Changes to an antibody Fv against a DUF6881 domain-containing protein

The target is a DUF6881 domain-containing protein from Bacillota: MERNIEYIQLFMEYESDDMPMVYFYEVDVNDDRFALRAIEIFVDRTVKFYNDLYCDVVEVCPIPTVDELNEKVWGEGFYATIISKGKFDEIWNTGIYNESLTAT

The starting Fv, numbered sequentially along each chain: VH: EVQLVQSGAEVKKPGSSVKVSCKASGGTFSSYAISWVRQAPGQGLEWMGAIYPRYGIANYAQKFQGRVTITADESTSTAYMELSSLRSEDTAVYYCARQGLTRPTLEYWGQGTLVTVSS VL: NFMLTQPHSVSESPGKTVTISCTRSSGDVRIYYTQWYQQRPGSAPTTVIYENSKRASGVPDRFSGSIDSSSNSASLTISGLKTEDEADYYCQSSYPPRVPLIFGGGTKLTVL

All structures and outcomes here are computed predictions, not measurements.

The first step, VH R103→S, yields a binder predicted to grip the target far less firmly than the starting baseline. This CDR-H3 arginine rests against target V73, and with serine the complex cannot be modelled reliably. Serine is probably too short to cover the valine.

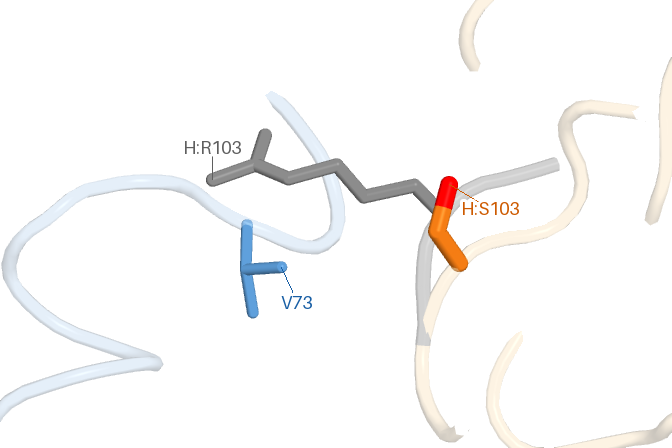
VH R103→S beside target V73, with the old side chain gray, the new one orange and the target blue. The close-ups each come from a single predicted structure, whose polar contacts are dashed; some don't hold up in repeat predictions, and the text doesn't count them.

In the next binder, VH L101→W/VL R98→D sharply reduces predicted binding. VH L101 in CDR-H3 only grazes target P62, while VL R98 in CDR-L3 forms a salt bridge with target E40. The variant has no dependable pose. Aspartate could repel the glutamate, but the bulky tryptophan may share the blame.

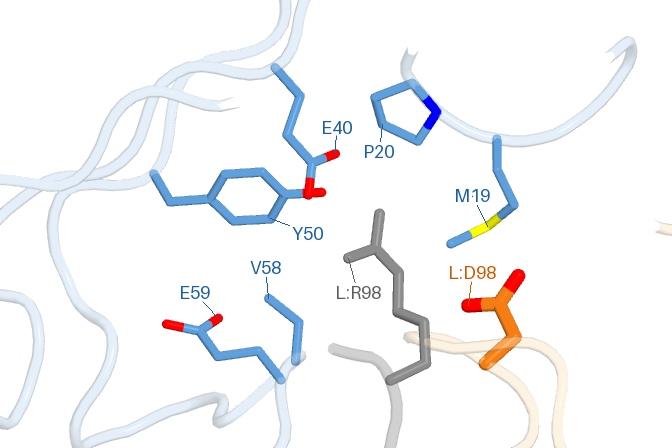
VL R98→D laid onto the earlier pose, near target M19, E40, Y50 and E59.

The VL Y32→W variant comes next, and its computed binding is weaker than the baseline's. The CDR-L1 tyrosine lies against target M12 and F78. A larger ring may fit this hydrophobic patch poorly, though the variant's placement is too uncertain to tell.

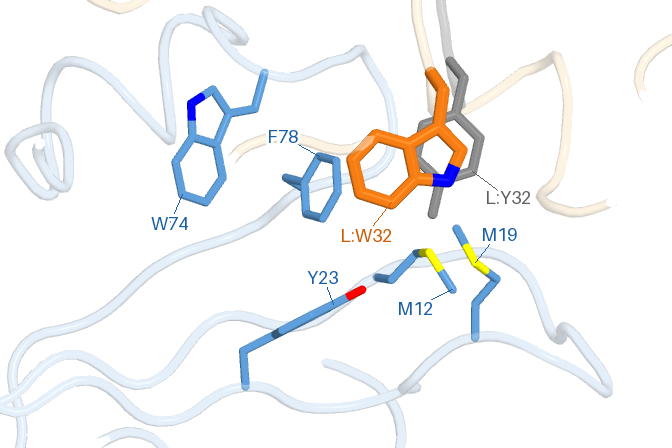
VL Y32→W among target M12, M19, Y23, W74 and F78.

With VH Y52→V/VL Y32→Q, predicted binding suffers. The step removes a CDR-H2 ring that brushes target V60 and C61, along with the CDR-L1 ring against target M12 and F78. No trustworthy pose results. Lost aromatic surface is a plausible cause, at either position or both.

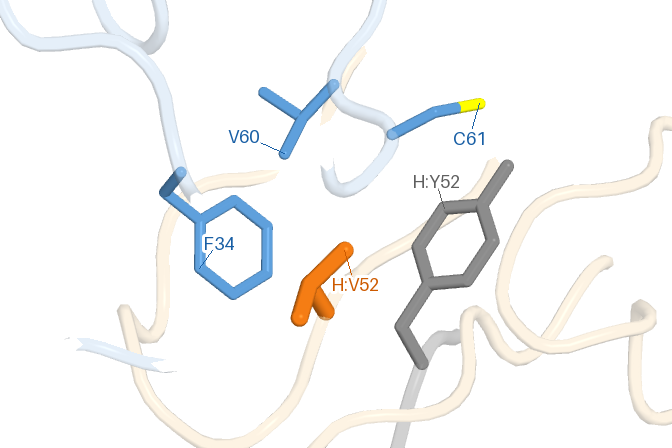
VH Y52→V near target F34, V60 and C61.

For VL Y33→F, the direction of modelled binding is steeply downward. This CDR-L1 tyrosine lies along target G75 and E76, and hydrogen-bonds to target E76 and the K72 backbone. Phenylalanine lacks only the hydroxyl, yet the binder can no longer be placed with confidence, which suggests that polar bonding matters here.

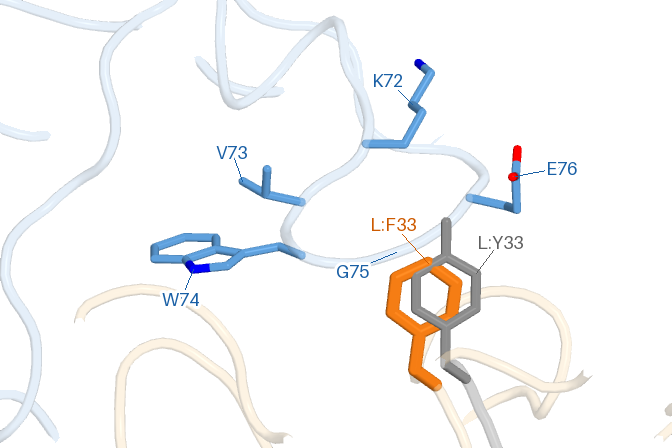
VL Y33→F beside the target loop from K72 to E76.

Once VH R54→K is in the sequence, affinity is expected to be about unchanged. Lysine preserves the salt bridge from CDR-H2 to target D32, so either positive side chain seems to serve. VH N59 also gains contact with target V60, without evident benefit, and the baseline keeps its arginine.

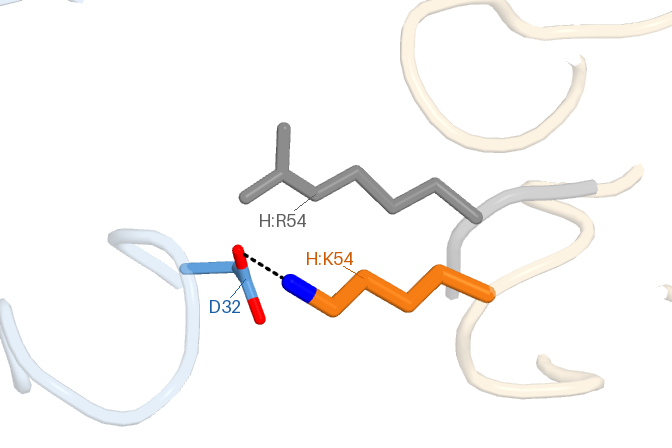
VH R54→K next to target D32.

VL D28→G/VL R98→H gives a binder predicted to hold the target less firmly than the baseline does. VL D28 in CDR-L1 only skims target Y14, whereas VL R98 pairs with target E40. Histidine, shorter and mostly neutral, is probably a poor partner for that acid, and glycine may loosen CDR-L1. The pose is unresolved, and the two effects cannot be separated.

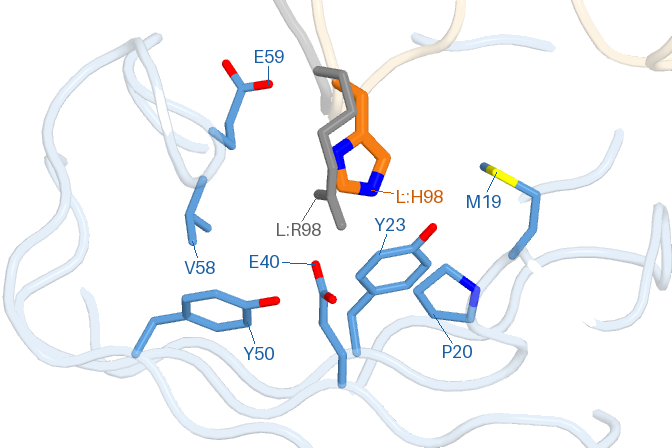
VL R98→H amid target M19, Y23, E40, Y50 and E59.

In the following step, VH R103→K does not appreciably alter predicted binding. Lysine still leans on target V73, and VH I57 picks up target Y54. Set beside the serine result, this suggests that a long, flexible, positive side chain suits the site. The starting design remains the baseline.

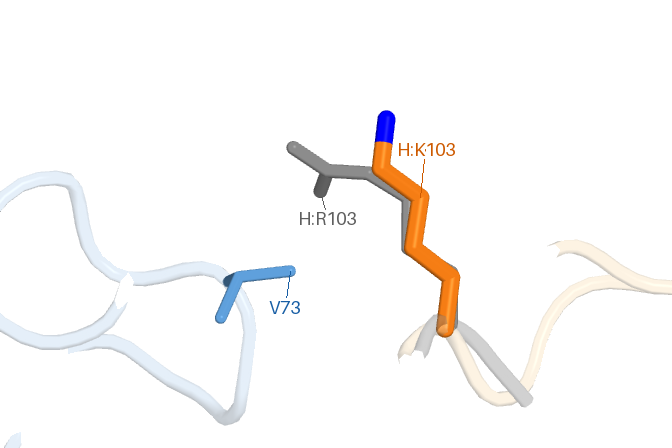
VH R103→K next to target V73.

The next variant is VH Y55→F/VL Y33→N, and its modelled binding is stronger than the baseline's. In CDR-H2, phenylalanine retains target D32 and F34 and also reaches D31. The asparagine gives up tyrosine's contacts with target G75 and E76, but hydrogen-bonds to the target backbone at V73 as well as K72. Nearby, VL R30 gains main-chain hydrogen bonds with target E76 and G77.

A small amide may let the loops draw together while supplying the polar group that phenylalanine lacks at VL 33. Neither change is tested alone, so the credit belongs to the pair, and both enter the baseline.

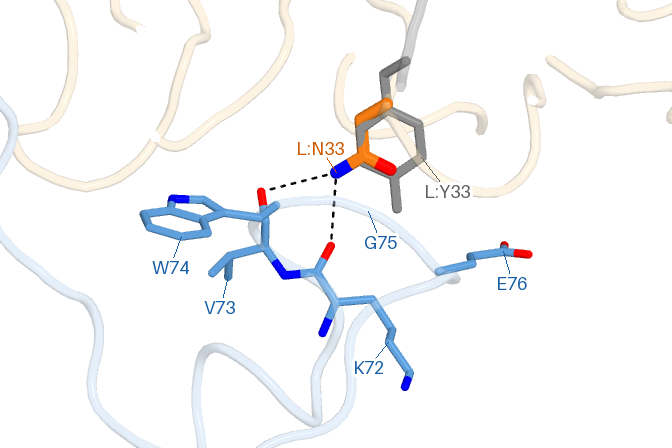
VL Y33→N beside target K72, V73, W74, G75 and E76.

As for VH Y52→D, computed binding suffers badly. In the current baseline this tyrosine nestles against target F34, C61 and P62, and with aspartate no reliable pose emerges. A short, charged group is likely a poor match for a nonpolar patch on an acidic target.

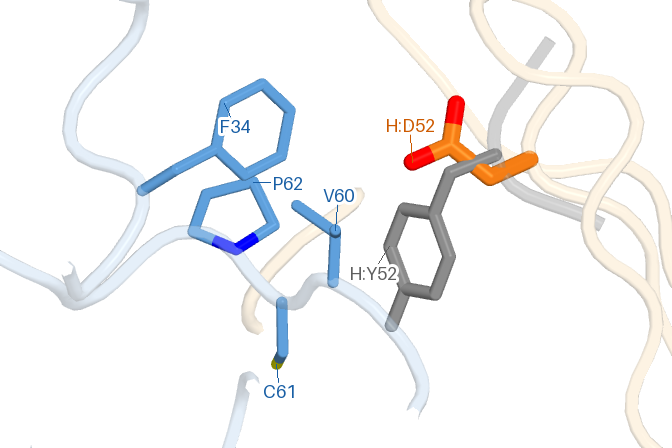
VH Y52→D near target F34, V60, C61 and P62.

For VL P100→R, predicted binding moves sharply upward, and the change joins the baseline. The CDR-L3 proline scarcely reaches target E59, and the arginine makes no consistent target contact. Elsewhere, VH S31 in CDR-H1 gains a hydrogen bond to target D32 and settles against D32 and F34. VH R54 loses its contact and salt bridge with target D32, and VH F55 loses target D31. These contacts do not explain so large a gain, although altered loop flexibility or general attraction to the acidic target might.

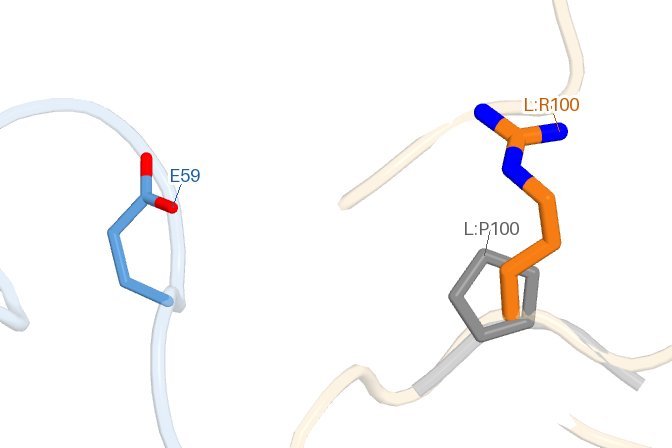
VL P100→R with target E59.

With VL R98→F in place, expected affinity is much lower. Phenylalanine cannot form the salt bridge to target E40, and the complex becomes uncertain. As a lone change, this shows the arginine's value more directly than the earlier paired steps do.

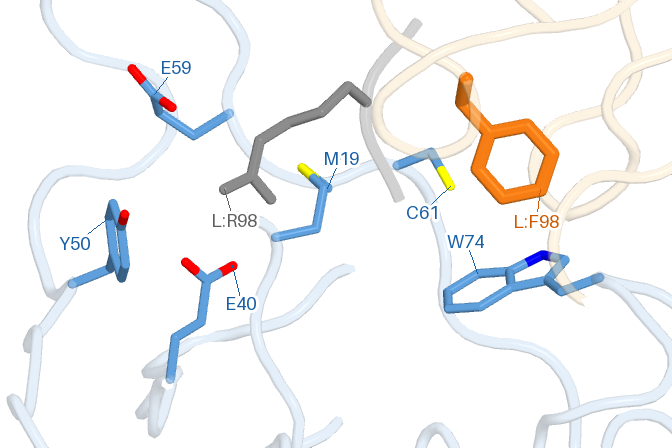
VL R98→F laid onto the earlier pose, near target M19, E40, Y50, E59 and W74.

VL P96→F produces a binder modelled to grip far less firmly than the baseline. The CDR-L3 proline sits against target W74, whereas phenylalanine meets target V58 and E59 in a shifted pose. VH S31 loses target D32 and F34. VH R54 regains its bridge to target D32, VL I31 meets target F78 and VL K54 bonds to the target E71 backbone, but these do not compensate. The compact, rigid proline probably helps seat the loop.

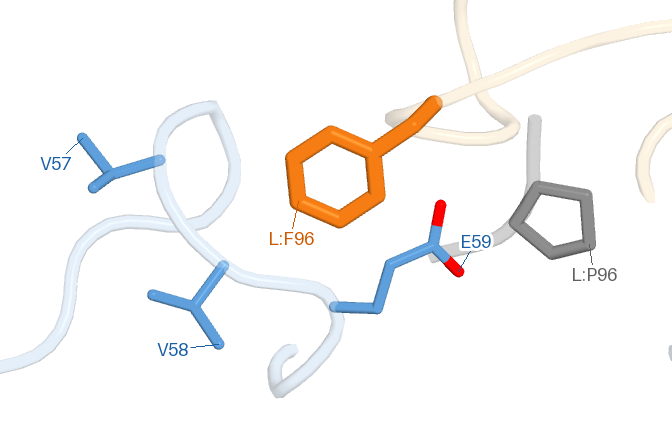
VL P96→F near target V57, V58 and E59, with the old binder laid onto the new pose.

In the next binder, VL R98→K reduces predicted binding. Lysine keeps the charge but misses target E40 and merely brushes E59. VH Y52, I57 and T102 also lose target V58, V57 and I63, respectively. Charge alone appears insufficient, and the bridge may need arginine's reach and branched tip.

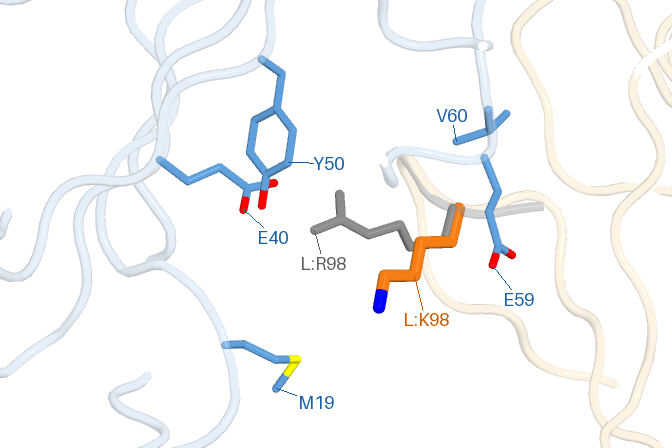
VL R98→K among target M19, E40, Y50, E59 and V60.

The variant assessed next is VH N59→L/VH R103→Y, whose computed binding is far weaker than the baseline's. Both positions keep their partners, target V57 and V73 respectively. VH Y52 trades target V58 and P62 for V60, and VH S31 loses target F34, while VH R54 bridges to target D32 and VL I31 gains target F78. This reshuffling neither explains the size of the loss clearly nor singles out one change.

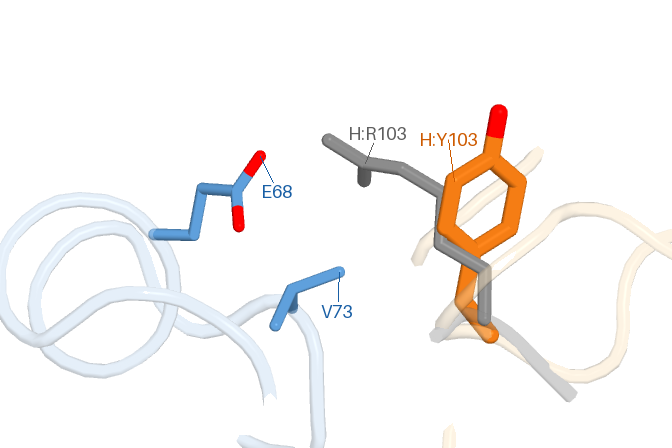
VH R103→Y near target E68 and V73.

In the case of VH T102→L, predicted binding suffers greatly. The CDR-H3 threonine fits along target P62, I63 and P64, and its backbone hydrogen-bonds to target W74. Leucine retains only the prolines. VH Y52 and I57 also lose target V58, and VL P97 loses target V60, so the larger side chain may be wedging the surfaces apart.

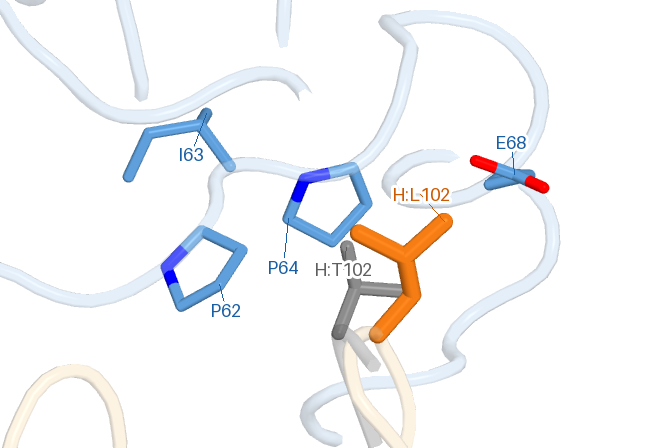
VH T102→L beside target P62, I63, P64 and E68.

The best design carries VH Y55→F/VL Y33→N/VL P100→R and is predicted to bind far more strongly than the start: VH: EVQLVQSGAEVKKPGSSVKVSCKASGGTFSSYAISWVRQAPGQGLEWMGAIYPRFGIANYAQKFQGRVTITADESTSTAYMELSSLRSEDTAVYYCARQGLTRPTLEYWGQGTLVTVSS VL: NFMLTQPHSVSESPGKTVTISCTRSSGDVRIYNTQWYQQRPGSAPTTVIYENSKRASGVPDRFSGSIDSSSNSASLTISGLKTEDEADYYCQSSYPPRVRLIFGGGTKLTVL

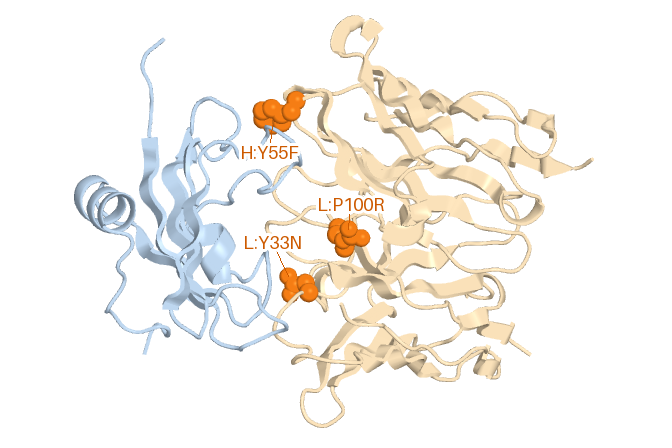
The final complex, with the target pale blue, the binder pale orange and the side chains that differ from the start as orange spheres.

For this target, the predictions favor arginine at VL 98 to pair with target E40, proline at VL 96 against target W74, and compact threonine at VH 102 along target P62 to P64. They favor tyrosine at VH 52 over target F34, C61 and P62, and at VL 32 against target F78, with arginine or lysine at VH 103 beside target V73. VL 33 appears to need a side chain that hydrogen-bonds to the target backbone around K72, and asparagine does best there when accompanied by phenylalanine at VH 55. Arginine is also favored at VL 100, despite lacking a steady partner.

The predictions argue against extra bulk at VL 32, VL 96 or VH 102, an acid at VH 52, a short side chain at VH 103, a nonpolar ring at VL 33, and replacing VL R98, even with lysine.